# Nanobody swaps against a glycerol operon regulatory protein

The target is the glycerol operon regulatory protein from Nonomuraea.

Target sequence: MSHVQSVSKAACVLRTLAGTQRPLSVRELAGRTGIPRSTVHALCTTMCHEGLVEAEPGEGYRLGTLGRRLTPR

Starting nanobody, numbered sequentially along the chain: QVQLQESGGGLVQAGGSLRLSCAASGRISGNVIIGWFRQAPGKEREFVAAISWSSGRAKYVDSVKGRFTISRDNSKNTVYLEMNSLKPEDTAVYYCGAIEAAHYTDDWLEGFVYWGQGTQVTVSS

Every structure and every change in binding described here is computed, not measured.

## Design 1

Q: What does A50V+S52R do to the starting nanobody, the first parent?

A: Predicted affinity is lower, so the parent stays. In CDR2, A50 grazes target P57, while S52 rests against that proline and hydrogen-bonds to the backbone of target A55. The variant cannot be placed reliably, leaving its contacts unknown. Both swaps add bulk, which may crowd this close approach.

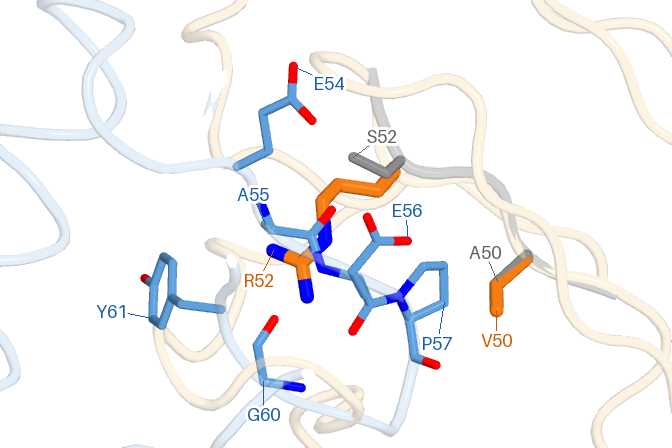
A50V+S52R laid onto the parent's pose near target A55, E56 and P57, with old side chains gray, new ones orange and target residues blue. Each close-up shows one of several predicted models, with close polar atoms joined by dashes; a bond that most other predictions lack is treated as absent in the text.

## Design 2

Q: How does A50K+S55D, which adds charges to CDR2, compare with the parent?

A: It is predicted to bind worse and is dropped. The parent's S55 lies against target E54, where an aspartate could be repelled, and lysine may be too long for the space beside target P57. Without a dependable model of the complex, either explanation remains possible.

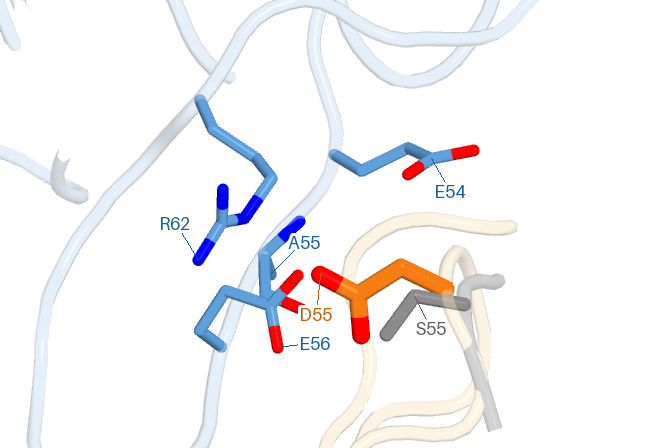
S55D laid onto the parent's pose, beside target E54, E56 and R62.

## Design 3

Q: What follows from S29R+E100Y+L109E, in CDR1 and CDR3?

A: Computed binding goes up, and this design becomes the parent. None of these positions holds a steady contact with the target before or after. Elsewhere, binder I33 gains contact with target A55 and E56, and binder A50 settles against target P57. An indirect effect on loop shape is plausible, but the contacts do not reveal which swap matters.

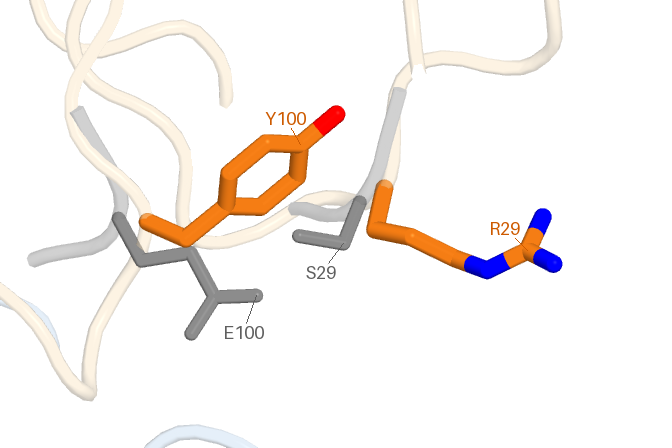
S29R+E100Y with the old binder laid onto the new pose and no target residue near enough to draw.

## Design 4

Q: Where does R57Y+D106S take the new parent?

A: The modelled interface deteriorates sharply, and neither swap is kept. R57 in CDR2 forms a salt bridge with target E56 and lies against target R62, despite their like charges. D106 in CDR3 touches target V26 and hydrogen-bonds to the backbone of V26 and R27. No trustworthy pose emerges, but tyrosine cannot form the salt bridge, and serine is probably a poorer partner for backbone NH groups than a carboxylate.

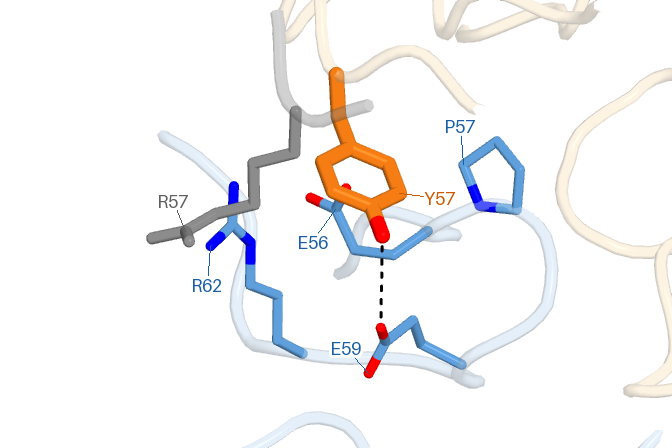
R57Y beside target E56, P57, E59 and R62.

## Design 5

Q: How does the nanobody respond to K59L+D106A?

A: Its predicted affinity is far lower, so the parent stands. K59 in CDR2 runs along target P57 and G58 and pairs its charge with target E59. Leucine is hydrophobic like the lysine stem but uncharged, while alanine cannot make D106's side-chain hydrogen bonds to the target backbone. Either loss could matter, and the variant's placement is too uncertain to say more.

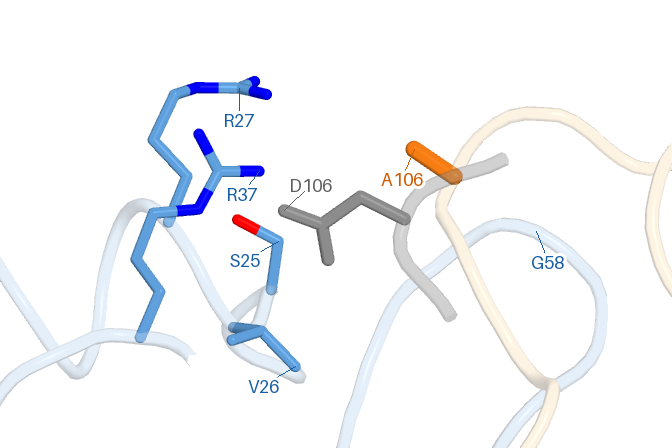
D106A laid onto the parent's pose, near target S25, V26 and R27.

## Design 6

Q: What is the effect of I33A+S54R?

A: Computed binding goes down steeply, and the pair is discarded. In the parent, I33 of CDR1 covers target A55, E56 and P57, whereas S54 of CDR2 only brushes target E54. Alanine presumably gives up much of that cover. Arginine could in principle pair with E54, but there is no reliable structure to support this.

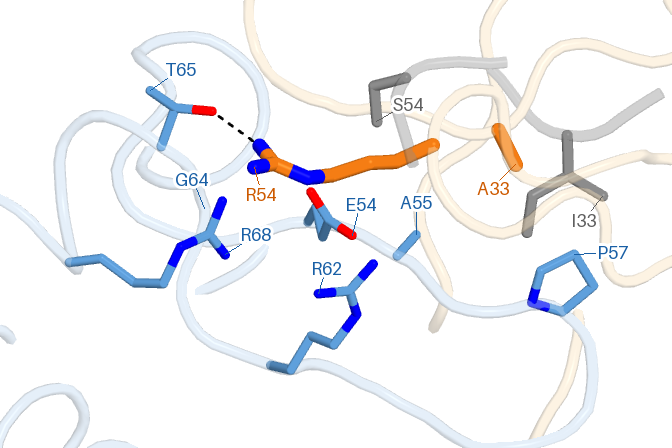
I33A+S54R with target E54, A55, P57 and R62.

## Design 7

Q: What happens when CDR3 carries Y104E+D106G?

A: The design is predicted to bind much worse and is set aside. Binder Y104 nestles among target A55, E56, G60 and Y61. Its side chain hydrogen-bonds to the backbone of E56 and G60, and its own backbone bonds to target H41. The new contacts are unresolved, but glutamate would bring negative charge to an acidic stretch, and glycine removes the carboxylate that holds target V26 and R27.

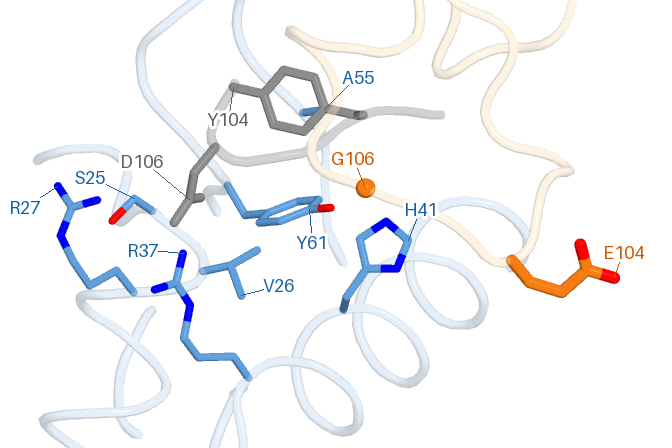
Y104E+D106G laid onto the parent's pose, near target V26, R27, H41, A55 and Y61.

## Design 8

Q: How does R57K+Y104I fare?

A: Predicted affinity is much lower, and the parent is retained. Lysine preserves the charge that R57 offers target E56, though with different reach and geometry. Isoleucine lacks both the ring that meets target Y61 and the hydroxyl that bonds to the target backbone. That looks like the larger loss, but the swaps come together and yield no convincing pose.

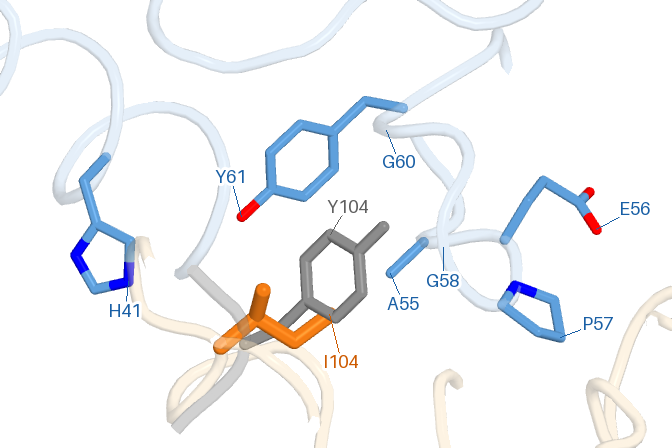
Y104I laid onto the parent's pose, among target A55, E56, G60 and Y61.

## Design 9

Q: What comes of S55A+A101M+W108S?

A: The modelled interface deteriorates greatly, so none is carried forward. In this parent, S55 hydrogen-bonds to target E56. In CDR3, A101 touches target C48, and W108 lies over target P57 and G58. The swaps remove a hydroxyl and a broad ring while lengthening a small contact residue. Any of these might explain why the variant finds no settled position.

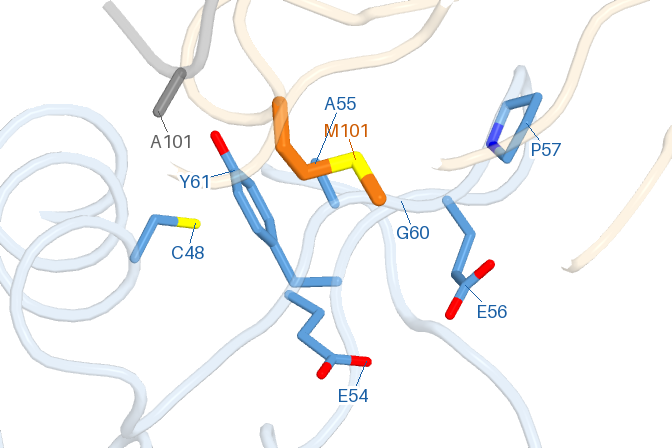
A101M laid onto the parent's pose, near target C48, A55 and Y61.

## Design 10

Q: What do the aromatic swaps S52F+K59Y do in CDR2?

A: They send computed binding far down and are not kept. Binder S52 and K59 both touch target P57. Aromatic rings often stack well on proline, but phenylalanine may not fit where serine sits, and tyrosine forfeits the salt bridge to target E59. Where the rings would actually lie is not reliably predicted.

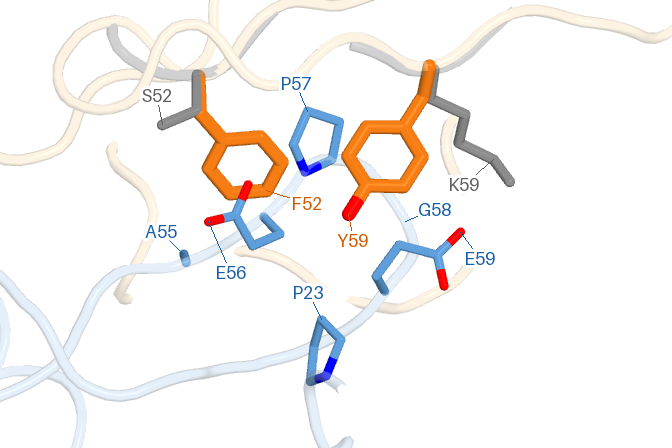
S52F+K59Y laid onto the parent's pose, around target P57, G58 and E59.

## Design 11

Q: How does Y104W+T105Y change the prediction?

A: This variant is predicted to bind far worse, leaving the parent in place. Tryptophan keeps position 104 aromatic but is wider and has no hydroxyl for the backbone of target E56 and G60. Binder T105 only skims target H41, and tyrosine adds considerable bulk there. With no credible pose, crowding and lost hydrogen bonds are both inferences.

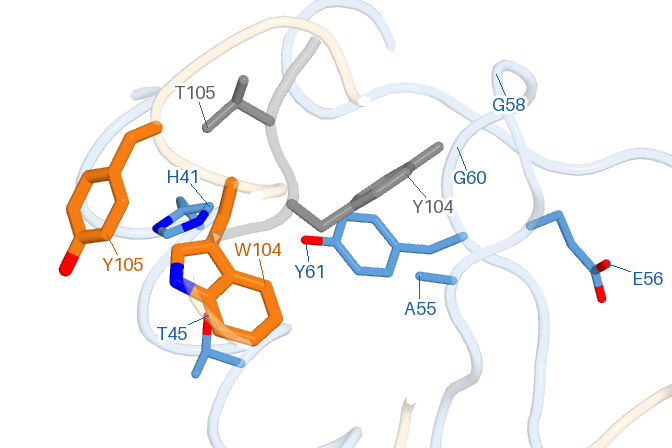
Y104W+T105Y laid onto the parent's pose, near target H41, E56, G60 and Y61.

## Design 12

Q: What is the result of I33M+S52A?

A: Predicted affinity ends up far lower, and the design is dropped. Both parent residues meet target P57, with I33 also reaching target A55 and E56. Flexible methionine may fit that surface less well than branched isoleucine, and alanine loses serine's hydroxyl. The variant has no dependable placement, and the old contacts do not fully explain so large a fall.

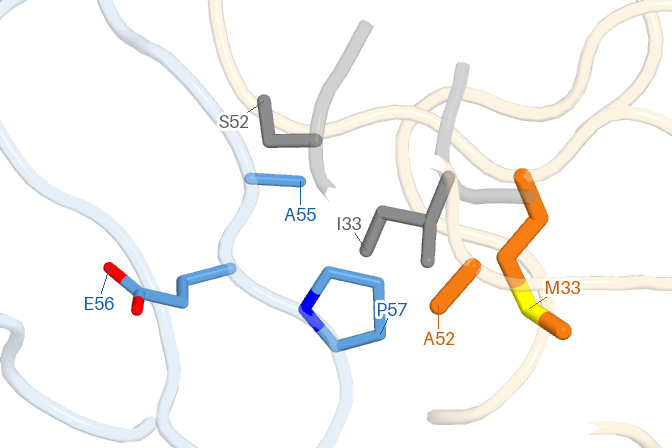
I33M+S52A beside target A55, E56 and P57.

## Design 13

Q: Which way does N31S+Y104R move computed binding?

A: It goes down a long way, so the parent remains. N31 in CDR1 touches target C48 and hydrogen-bonds to its backbone, which the shorter serine might not reach. Arginine could suit the target's nearby acidic residues, yet is unlikely to reproduce Y104's fit against target G60 and Y61. The new interface cannot be modelled with confidence.

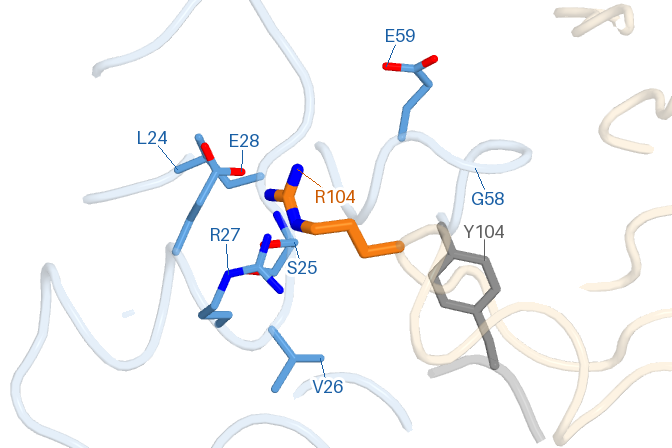
Y104R laid onto the parent's pose, near target V26, R27, E28, G58 and E59.

## Design 14

Q: How does I33A+I34M+A101P compare with the parent?

A: It is predicted to bind much worse and goes no further. Alanine again trims the side chain covering target A55 to P57, while neighbouring binder I34 has no steady target contact to lose. Proline replaces the alanine beside target C48 and restricts the backbone, possibly distorting CDR3. No clear pose is available to separate these effects.

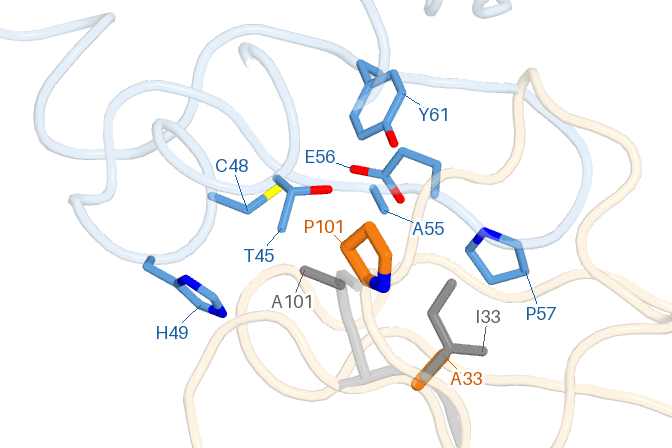
I33A+A101P laid onto the parent's pose, near target C48, H49, A55 and P57.

## Design 15

Q: What does I33M+A101N do to the modelled interface?

A: It deteriorates severely, and both swaps are discarded. Methionine alters the shape presented to target A55, E56 and P57. Asparagine puts a polar amide where alanine meets target C48, perhaps burying it without a hydrogen-bond partner. The variant's contacts are uncertain, and neither swap can be blamed alone.

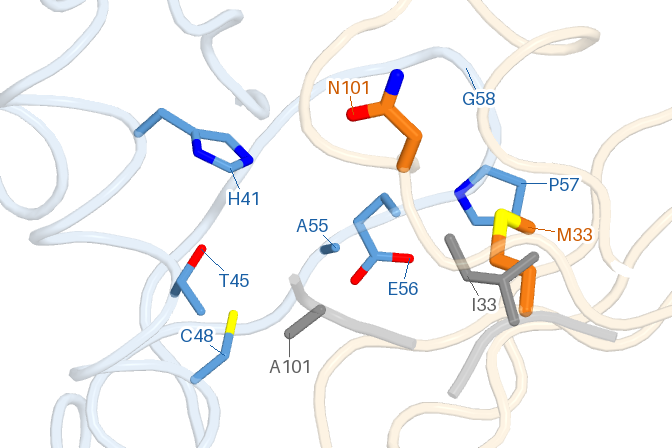
I33M+A101N laid onto the parent's pose, near target T45, C48, A55 and P57.

## Design 16

Q: What happens with R29S+A101V?

A: Predicted affinity is higher, making this the new parent. Position 29 returns to serine and still has no steady target contact. V101 keeps alanine's contact with target C48 and also reaches H49. Elsewhere, binder Y104 gains a hydrogen bond to the backbone of target G58, and binder I33 loses touch with target E56.

A compact, nonpolar branch plausibly fills this space without methionine's length, proline's constraint or asparagine's polarity. However, every swap at 101 comes with others, so valine's share is not isolated.

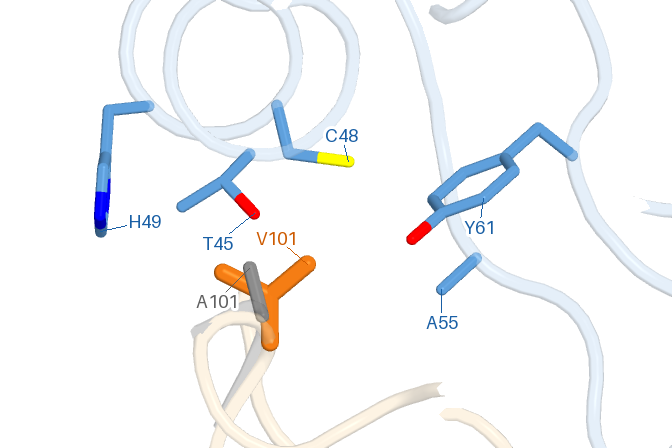
A101V beside target T45, C48 and H49.

## Design 17

Q: What does N31L+Y100E do to this parent?

A: The design is predicted to bind better, and both swaps are kept. N31 lies against target C48 and H49, whereas L31 makes no lasting contact. Y100 has no steady partner, and the restored E100 just grazes target H49.

Other contacts shift as well. Binder V32 now meets target A55, and binder S54 meets target E54. Binder S52 trades its contact with target P57 for a hydrogen bond to the A55 backbone, while binder K59 loses target G58 and the salt bridge to E59. The new side chains' own contacts do not explain the gain, which may come from this reseating.

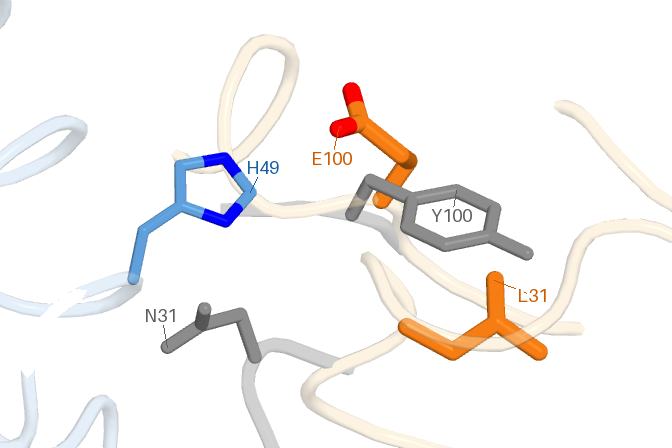
N31L+Y100E near target H49, with the old binder laid onto the new pose.

## What this target wants from a binder

Design 17 is the best overall and is predicted to bind far better than the start. With positions 29 and 100 restored, its net change is N31L+A101V+L109E.

Final sequence: QVQLQESGGGLVQAGGSLRLSCAASGRISGLVIIGWFRQAPGKEREFVAAISWSSGRAKYVDSVKGRFTISRDNSKNTVYLEMNSLKPEDTAVYYCGAIEVAHYTDDWEEGFVYWGQGTQVTVSS

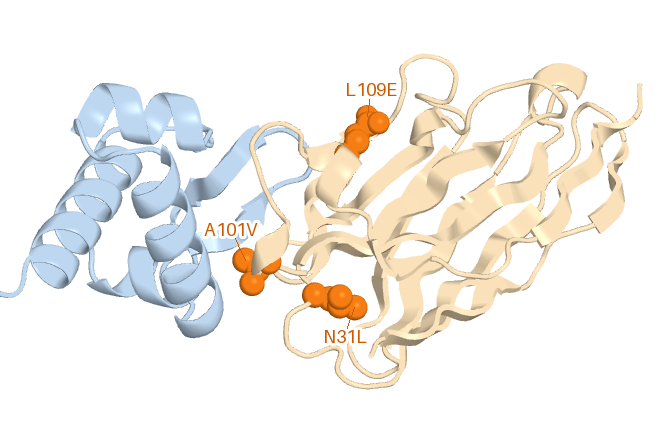
The whole final complex, with the target pale blue, the binder pale orange and the side chains of N31L+A101V+L109E as orange spheres.

In CDR3, the predictions favor tyrosine at 104, with its ring against target A55, G60 and Y61 and its hydroxyl bonded to the target backbone. They also favor aspartate at 106 for the backbone of target V26 and R27, and a compact hydrophobic valine at 101 against target T45, C48 and H49. Binder A102 adds a backbone hydrogen bond to target H41.

Around target P57, the preferred binder side chains are branched I33, broad W108, small A50 and long K59, whose salt bridge appears dispensable. Along target E54 to E56, the models favor small polar serines at binder 52, 54 and 55, supported by V32, with R57 supplying a positive partner for target E56.

The predictions argue against adding bulk at binder 50 or 52, replacing I33, Y104 or D106, and placing a long, polar or backbone-constraining residue at 101. Because all swaps come in combination, these are patterns rather than isolated effects. Every predicted gain leaves the central contact residues in place and includes swaps at positions with little or no target contact.